# Swapping Side Chains on a Helical Binder for CtsR

The target is CtsR, a transcriptional regulator from Clostridium; proteins of this family repress stress-response genes in bacteria. The chain used here may be only one domain of it.

Target sequence: MRLSDIIEEFLKEMIAENNENELEIQRNELANHFSCAPSQINYVLTTRFTTDKGYYIESRRGGGGCIRIRKVEYHESEKSPFINSIIDRIKNSITYDAGCKIVDGLLDMNLLTAREGAIIKACINDRTLLYAADRRNEIRAEILKSTLIVLLV

The binder is a minibinder of 91 residues, built mostly from helices.

Starting design: PTPAEIDARFQQLKKEVNEGKISALGAKMDLFYVVYMAPTKEARDKIFAEFFQTIDKNMDSDNRTILSDAFSLLYFHTRLAAKVKAEDAAQ

The predicted pose of the binder on its target:
Amino acid sequence: MRLSDIIEEFLKEMIAENNENELEIQRNELANHFSCAPSQINYVLTTRFTTDKGYYIESRRGGGGCIRIRKVEYHESEKSPFINSIIDRIKNSITYDAGCKIVDGLLDMNLLTAREGAIIKACINDRTLLYAADRRNEIRAEILKSTLIVLLV
Amino acid sequence: PTPAEIDARFQQLKKEVNEGKISALGAKMDLFYVVYMAPTKEARDKIFAEFFQTIDKNMDSDNRTILSDAFSLLYFHTRLAAKVKAEDAAQ
């Protein structure tokens, strides 16, 4: 693949990654990480992200200015590999603290609402699982996996 | 860029992620670059496996920023690995 194609594909993946179908990024940051001149970034933006392809670009004046790329049509990204990786990480046993780190990570990604996160944390709490005794971590893992599958799949 | 330069770039990326010295967005850009600039499928598969281990280590962090970045990187990494696998199958 040519570098212009790589940059185009990256920008498309990042736009598809968020729920708003929008990416805000610094032109100089792109050029630095892709080891290219800012003119290469401008070439990609002007030839590959046009309004007839469904893209809207806002930019500010200045050499390293911020750009905002928006897609007018929604295209949901594939989540199955990510969800499978999370399920594999939980395995068949998880502590409350480790479970909360998973919930917090998903909250920070906006993959769970605040209400959904609070419900899951209540369900997996040690106090909720008081009568599970020595099987508490195994039951917690099953509850967490089941709830995440319902909410994310 | 040479294979050695791509590998050096990837080793630096792993170091910066481990140390919390690169943003999730910057790490995604570097990962995407080294994956598509990798000289062989074998080199690319190694990049995916090693970067996953870097992410996995950070998913246990007590630092909320490192933890959040690890989940963001996992989301990106798993989708990118699936995309590249599909592209390889189409050839």

Everything below, structures and outcomes alike, comes from computation; nothing was measured in a laboratory.

In the starting model, the binder's helix 2 lies against a greasy patch on the target. Met29 sits at its centre, touching the target's Phe10, Ile25, Leu30, His33 and Phe34. Leu25, Phe32, Tyr33, Tyr36 and Met37 extend the patch, while Asp30 and, from helix 1, Arg9 make hydrogen bonds at His33. Along helix 4, Arg79 and Lys83 face acidic target residues, Glu13 and Glu9. The rest of helix 4, with helix 3, reaches a second area of the target around Phe82, Arg89, Lys101 and Asp108.

Each design below changes the best design so far. If a design is predicted to be better, its swaps are kept; if not, they are dropped.

## Y36R

Problem: Tyr36, on helix 2 of the binder, packs against the target's Met1 and Ile6. The swap puts a long, positively charged arginine there. Might the Y36R variant be expected to bind the target more poorly?

Solution: No; predicted binding is about the same, so the starting design remains the best design so far. Arg36 still packs on Met1 and Ile6 and adds a salt bridge with the target's Glu9. A likely reading is that this new attraction roughly offsets the loss of the aromatic ring.

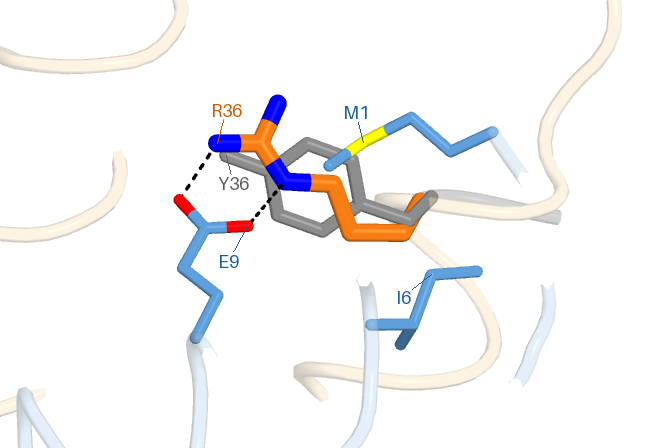
Close-up of Y36R, with the old side chain gray, the new one orange and the target's Met1, Ile6 and Glu9 blue. In every panel, a dashed line is a polar contact in that particular model; a bond that most other predictions lack is treated as absent in the text.

## L74A

Problem: Leu74, on helix 4, packs against the target's Phe82 and Ser85 in the second contact area. Alanine cuts the side chain down to a single methyl group. Does L74A render the binder less effective at binding the target?

Solution: No, the model expects it to be more effective, and Ala74 is carried forward. Yet the contacts thin out. Ala74 only grazes Phe82, and three bonds elsewhere disappear: Asp60 to Arg89, Ser68 to Asp108, and the Thr78 side chain to the backbone of Phe82. The contacts do not explain the gain.

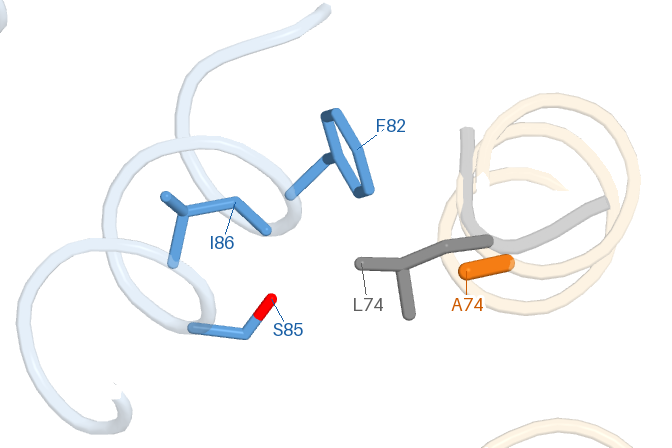
Close-up of L74A with the target's Phe82, Ser85 and Ile86.

## R79Y and K83A

Problem: Two neighbours on helix 4 change together. In the best design so far, Arg79 forms salt bridges with the target's Glu13 and Glu17 and packs on Glu17. Lys83 pairs with Glu9 and packs on Glu13. Tyrosine and alanine replace them. Is this variant a stronger or weaker binder than the best design so far?

Solution: Weaker, and by a large margin, according to the prediction; both swaps are dropped. The model does not place the new side chains reliably, so their contacts cannot be read. The probable cause is the removal of two positive charges facing a cluster of glutamates, though the pair cannot be separated here.

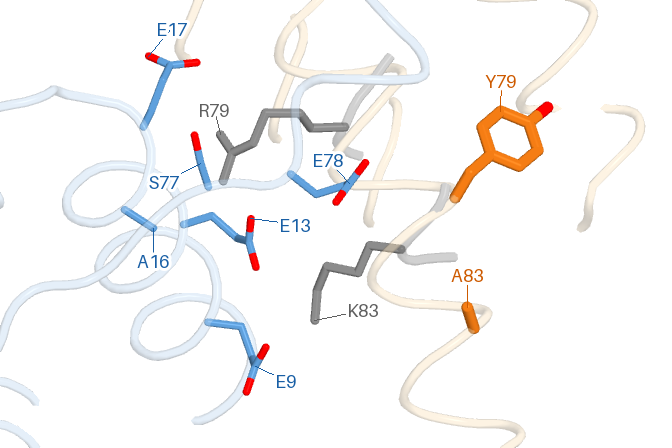
Close-up of R79Y and K83A, laid onto the earlier design's pose, with the target's Glu9, Glu13, Ala16, Glu17, Ser77 and Glu78.

## K83R

Problem: Lys83 pairs with the target's Glu9 and packs on Glu13. This swap keeps the positive charge but offers arginine's broader, flatter head. Might the K83R variant be expected to bind the target more poorly?

Solution: Yes, poorer binding is predicted, and Lys83 stays. This is a puzzle, because Arg83 holds the salt bridge with Glu9, adds one with Glu13 and still packs there. Nothing in the contacts accounts for the drop.

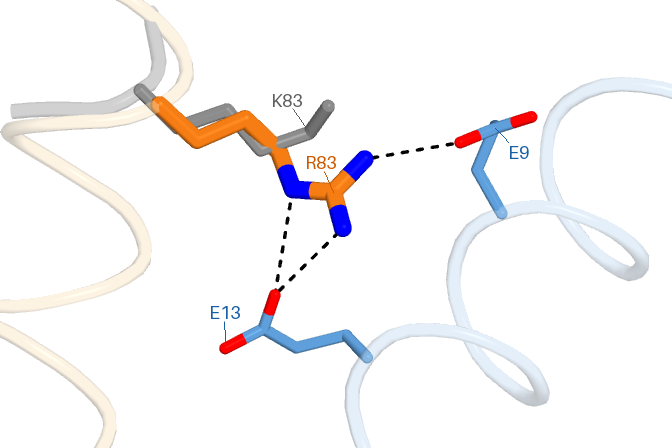
Close-up of K83R with the target's Glu9 and Glu13.

## R79M and K83T

Problem: The same two helix 4 positions change again. Arg79 bridges to the target's Glu13 and Glu17, and Lys83 to Glu9. Methionine is long but uncharged; threonine is short and polar. Does this pair render the binder less effective at binding the target?

Solution: Yes, much less effective in the prediction, so neither swap is kept. Once more the new side chains have no dependable placement. The result fits the earlier pair at these positions: without positive charge, the target's glutamates probably lose their partners. Which position matters more remains open.

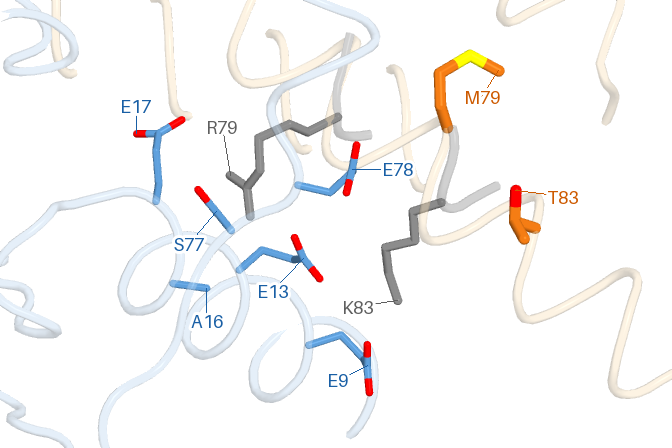
Close-up of R79M and K83T, laid onto the earlier design's pose, with the target's Glu9, Glu13, Ala16, Glu17, Ser77 and Glu78.

## E50Q and L67K

Problem: Glu50, on helix 3, has no lasting contact with the target. Leu67, on helix 4, packs on the target's Lys101. The swaps turn the first into neutral glutamine and the second into charged lysine. Is this variant a stronger or weaker binder than the best design so far?

Solution: Stronger, the model predicts, and both swaps are carried forward. Neither new residue holds a steady contact. Around them, Asp60 loses its backbone hydrogen bond to Lys101, and Arg64 loses its packing and salt bridge with Asp104. The gain is therefore not visible in the contacts, and the two swaps share the credit.

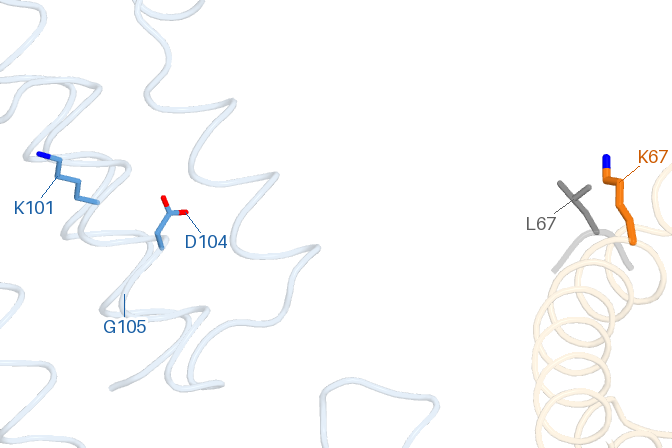
Close-up of L67K with the target's Lys101, Asp104 and Gly105.

## D56I and K83R

Problem: Asp56, on helix 3, paired with the target's Arg89 in the starting design but has no steady partner in the best design so far. Isoleucine replaces it. At the same time Lys83, which pairs with Glu9 and packs on Glu13, becomes arginine again. Might this variant be expected to bind the target more poorly?

Solution: No; better binding is predicted, and both swaps are kept. Ile56 touches nothing steadily, while Arg83 forms salt bridges with both Glu9 and Glu13. Arginine's second bridge may help, but K83R did poorly by itself in an earlier background. The benefit could come from D56I, from the altered surroundings, or from the combination.

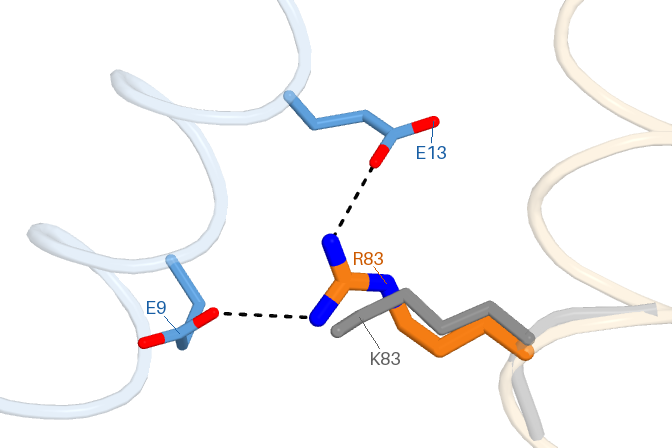
Close-up of K83R with the target's Glu9 and Glu13.

## Y36R, F48L and Y75S

Problem: Three swaps arrive together. Tyr36 packs on the target's Met1 and Ile6. Phe48, on helix 3, has no steady target contact. Tyr75, on helix 4, now packs only on Glu17. They become arginine, leucine and serine. Does this trio render the binder less effective at binding the target?

Solution: No, the prediction says more effective, and all three are carried forward. Arg36 keeps Ile6, gives up Met1 and gains a salt bridge with Glu9. Leu48 and Ser75 make no steady contact. One blemish appears: the binder's own Glu87 now lies near Glu9, like charge beside like. The new salt bridge is a plausible contributor, but the credit cannot be divided.

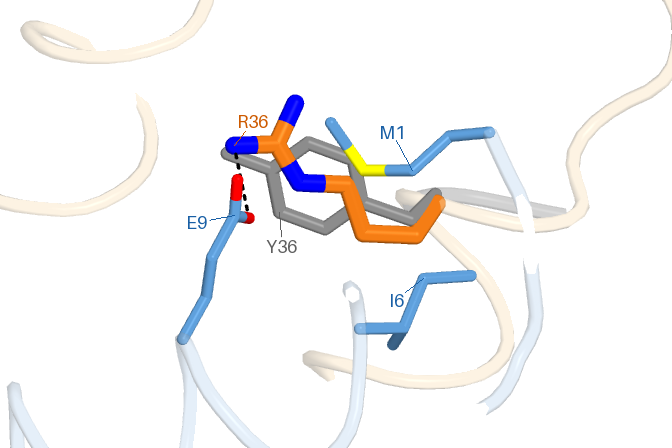
Close-up of Y36R with the target's Met1, Ile6 and Glu9.

## R9Q, D30T and R79Q

Problem: Arg9, on helix 1, uses its side chain to hydrogen-bond to the backbone of the target's His33 and also bonds to Ser35. Asp30, on helix 2, hydrogen-bonds to His33 and packs on it. Arg79 bridges to Glu13 and Glu17. All three become smaller, uncharged polar residues. Is this variant a stronger or weaker binder than the best design so far?

Solution: Weaker, with a large predicted loss, and none of the swaps is kept. Gln9 merely brushes Ser35, and Gln79 does little more at Glu13. Thr30 keeps its hydrogen bond to His33 but not the packing. A new hydrogen bond from the backbone of Gly26 to His33 does not make up for this. Lost charge is the likely theme, though no single swap can be blamed.

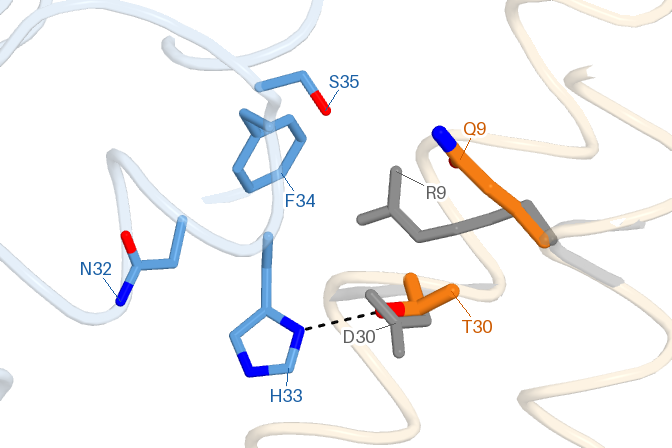
Close-up of R9Q and D30T with the target's Asn32, His33, Phe34 and Ser35.

## Y33F and R79A

Problem: Tyr33, on helix 2, packs on the target's Leu3 and Phe34; phenylalanine removes only its hydroxyl. Arg79, with its bridges to Glu13 and Glu17, is cut back to alanine. Might this variant be expected to bind the target more poorly?

Solution: Yes, poorer binding is predicted, and both swaps are dropped. Phe33 keeps both of its packing partners, whereas Ala79 hardly meets Glu13. The missing charge at position 79 is the more visible loss, but the loss of the hydroxyl may contribute.

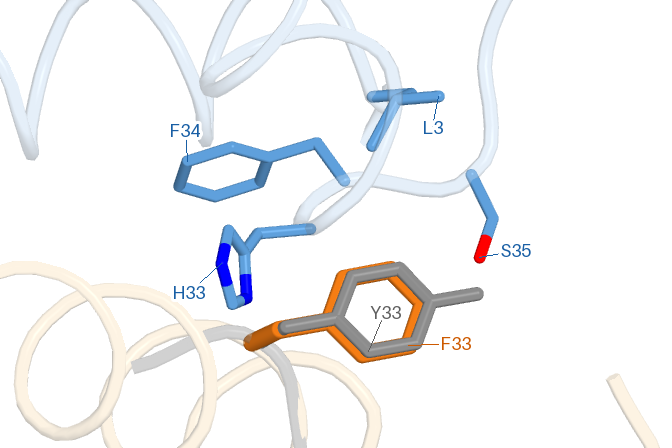
Close-up of Y33F with the target's Leu3, His33, Phe34 and Ser35.

## M29Q, Y33R and R79H

Problem: Met29 fills the middle of the greasy patch, against Phe10, Ile25, Glu29, Leu30, His33 and Phe34 of the target. Tyr33 packs beside it on Leu3 and Phe34, and Arg79 bridges to Glu13 and Glu17. They become glutamine, arginine and histidine. Does this trio render the binder less effective at binding the target?

Solution: Yes, far less effective by the prediction, and the best design so far is unchanged. None of the three new side chains can be placed with confidence. Polar and charged groups probably sit badly among greasy neighbours, but three swaps at once leave the blame shared.

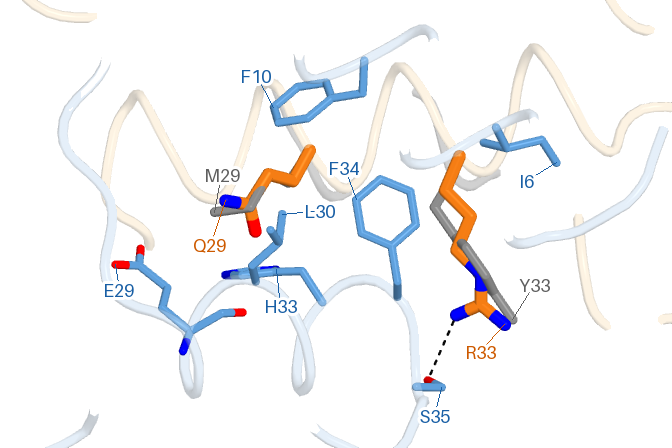
Close-up of M29Q and Y33R with the target's Ile6, Phe10, Glu29, Leu30, His33, Phe34 and Ser35.

## L25F and M29K

Problem: Leu25, on helix 2, packs on the target's Ile25, and Met29 holds the centre of the patch. Leucine gives way to the bulkier phenylalanine, methionine to charged lysine. Is this variant a stronger or weaker binder than the best design so far?

Solution: Weaker, again by a large predicted margin; both swaps are dropped. The model gives no trustworthy position for either residue. A charge in the greasy centre is the likelier culprit, but the extra bulk at position 25 cannot be cleared.

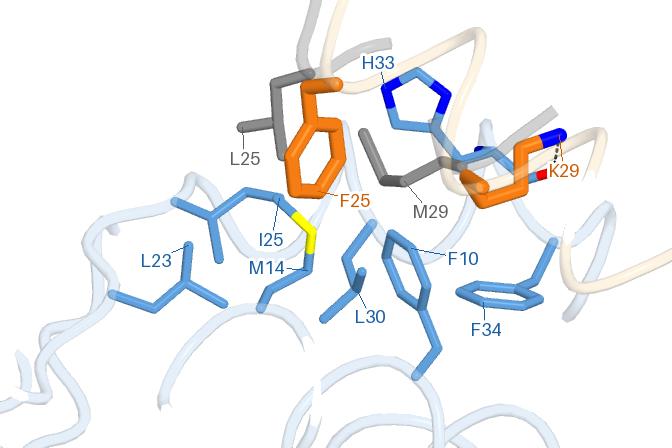
Close-up of M29K and L25F with the target's Phe10, Met14, Leu23, Ile25, Leu30, His33 and Phe34.

## R36V

Problem: Arg36 packs on the target's Ile6 and forms a salt bridge with Glu9. Valine is greasy but short and uncharged. Might the R36V variant be expected to bind the target more poorly?

Solution: Yes, the model expects poorer binding, and Arg36 stays. Val36 still packs on Ile6, but the bridge to Glu9 is gone. As this is a lone swap, the loss belongs to position 36, and the missing charge pair is the simplest explanation.

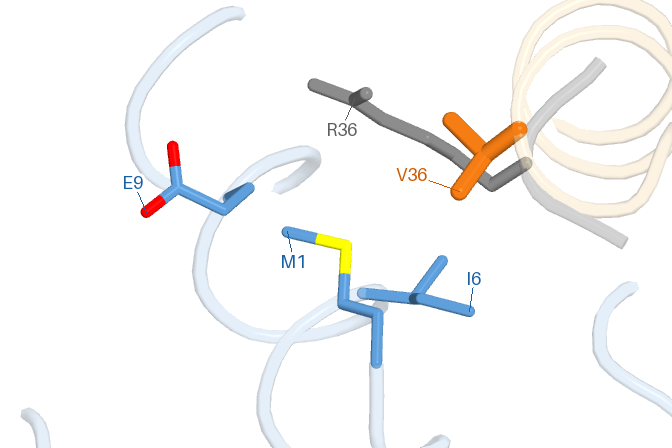
Close-up of R36V with the target's Met1, Ile6 and Glu9.

## Y33S

Problem: Tyr33 packs on the target's Leu3 and Phe34. Serine is tiny and has no ring. Does Y33S render the binder less effective at binding the target?

Solution: Yes, less effective in the prediction, so Tyr33 stays. Ser33 still meets Phe34 but no longer Leu3, and Arg9 loses its hydrogen bond to Ser35. The small side chain probably leaves too little surface to cover this spot.

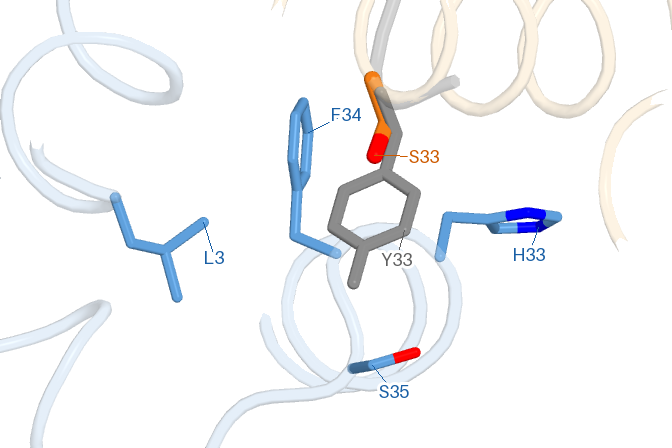
Close-up of Y33S with the target's Leu3, His33, Phe34 and Ser35.

## D30R and Y33F

Problem: Asp30 hydrogen-bonds to the target's His33 and packs on it, and Tyr33 packs on Leu3 and Phe34. Arginine reverses the charge at position 30, while phenylalanine drops the hydroxyl at 33. Is this variant a stronger or weaker binder than the best design so far?

Solution: Weaker, the model predicts, and neither swap is kept. Both new residues hold the contacts of the old ones. The visible loss is next door, where Arg9 gives up its hydrogen bond to the backbone of His33. That may be part of the reason, but the contacts explain the result only partly.

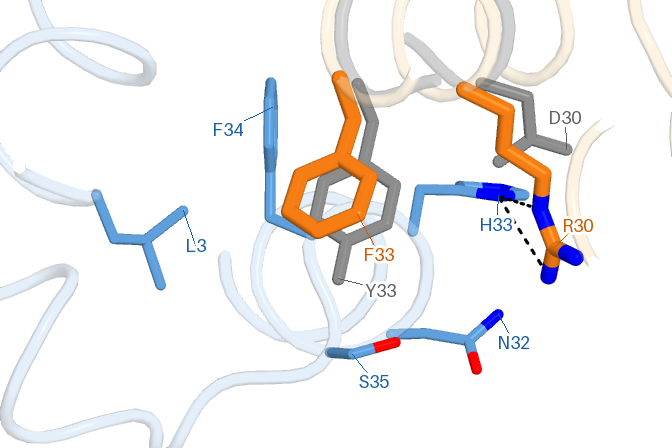
Close-up of Y33F and D30R with the target's Leu3, Asn32, His33, Phe34 and Ser35.

## The design that comes out best

The overall best is the design from the Y36R, F48L and Y75S trio, which also carries L74A, E50Q, L67K, D56I and K83R. It is predicted to bind far better than the starting design.

Final design: PTPAEIDARFQQLKKEVNEGKISALGAKMDLFYVVRMAPTKEARDKILAQFFQTIIKNMDSDNRTIKSDAFSLASFHTRLAARVKAEDAAQ

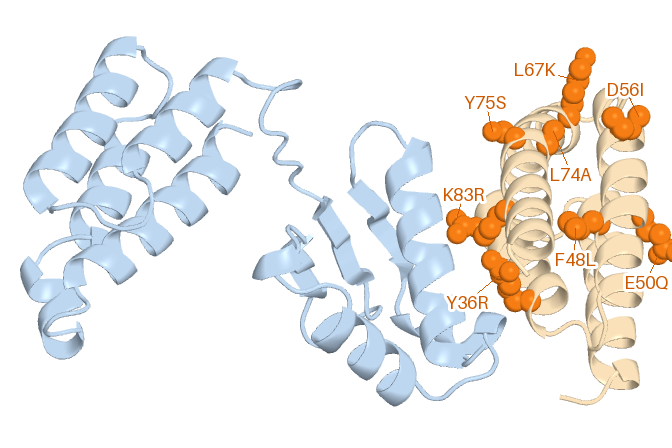
The whole final complex, with the target pale blue, the binder pale orange and the side chains that differ from the start shown as orange spheres.

## What this target wants from a binder

The predictions favor a greasy helix 2 flanked by positive charge. At position 29, keep methionine at the centre of the patch: designs with glutamine or lysine there fall far behind, though always with other swaps. Leu25 suits its spot against the target's Ile25; phenylalanine was tried only alongside M29K, so its own effect is unknown. At position 33, keep tyrosine. Serine alone is predicted to be worse, and phenylalanine appears in two weaker designs, each with a second swap.

Facing the target's Glu9, Glu13 and Glu17, the predictions favor long, positive side chains. Every design that replaces Arg79 ranks lower, whether with tyrosine, methionine, glutamine, alanine or histidine, although never as a lone swap. Position 83 seems to want a positive charge too, but the choice between lysine and arginine depends on the background. At position 36, arginine is predicted to beat valine, while it only matched tyrosine in the starting design.

Arg9 and Asp30 are worth keeping for their bonds around His33, though their separate value is untested.

Avoid polar or charged groups in the greasy centre and uncharged ones opposite the glutamates. Avoid, too, judging a design by how much it touches: L74A alone trims contacts in the second area yet is predicted to improve binding, and later gains come as that area is let go.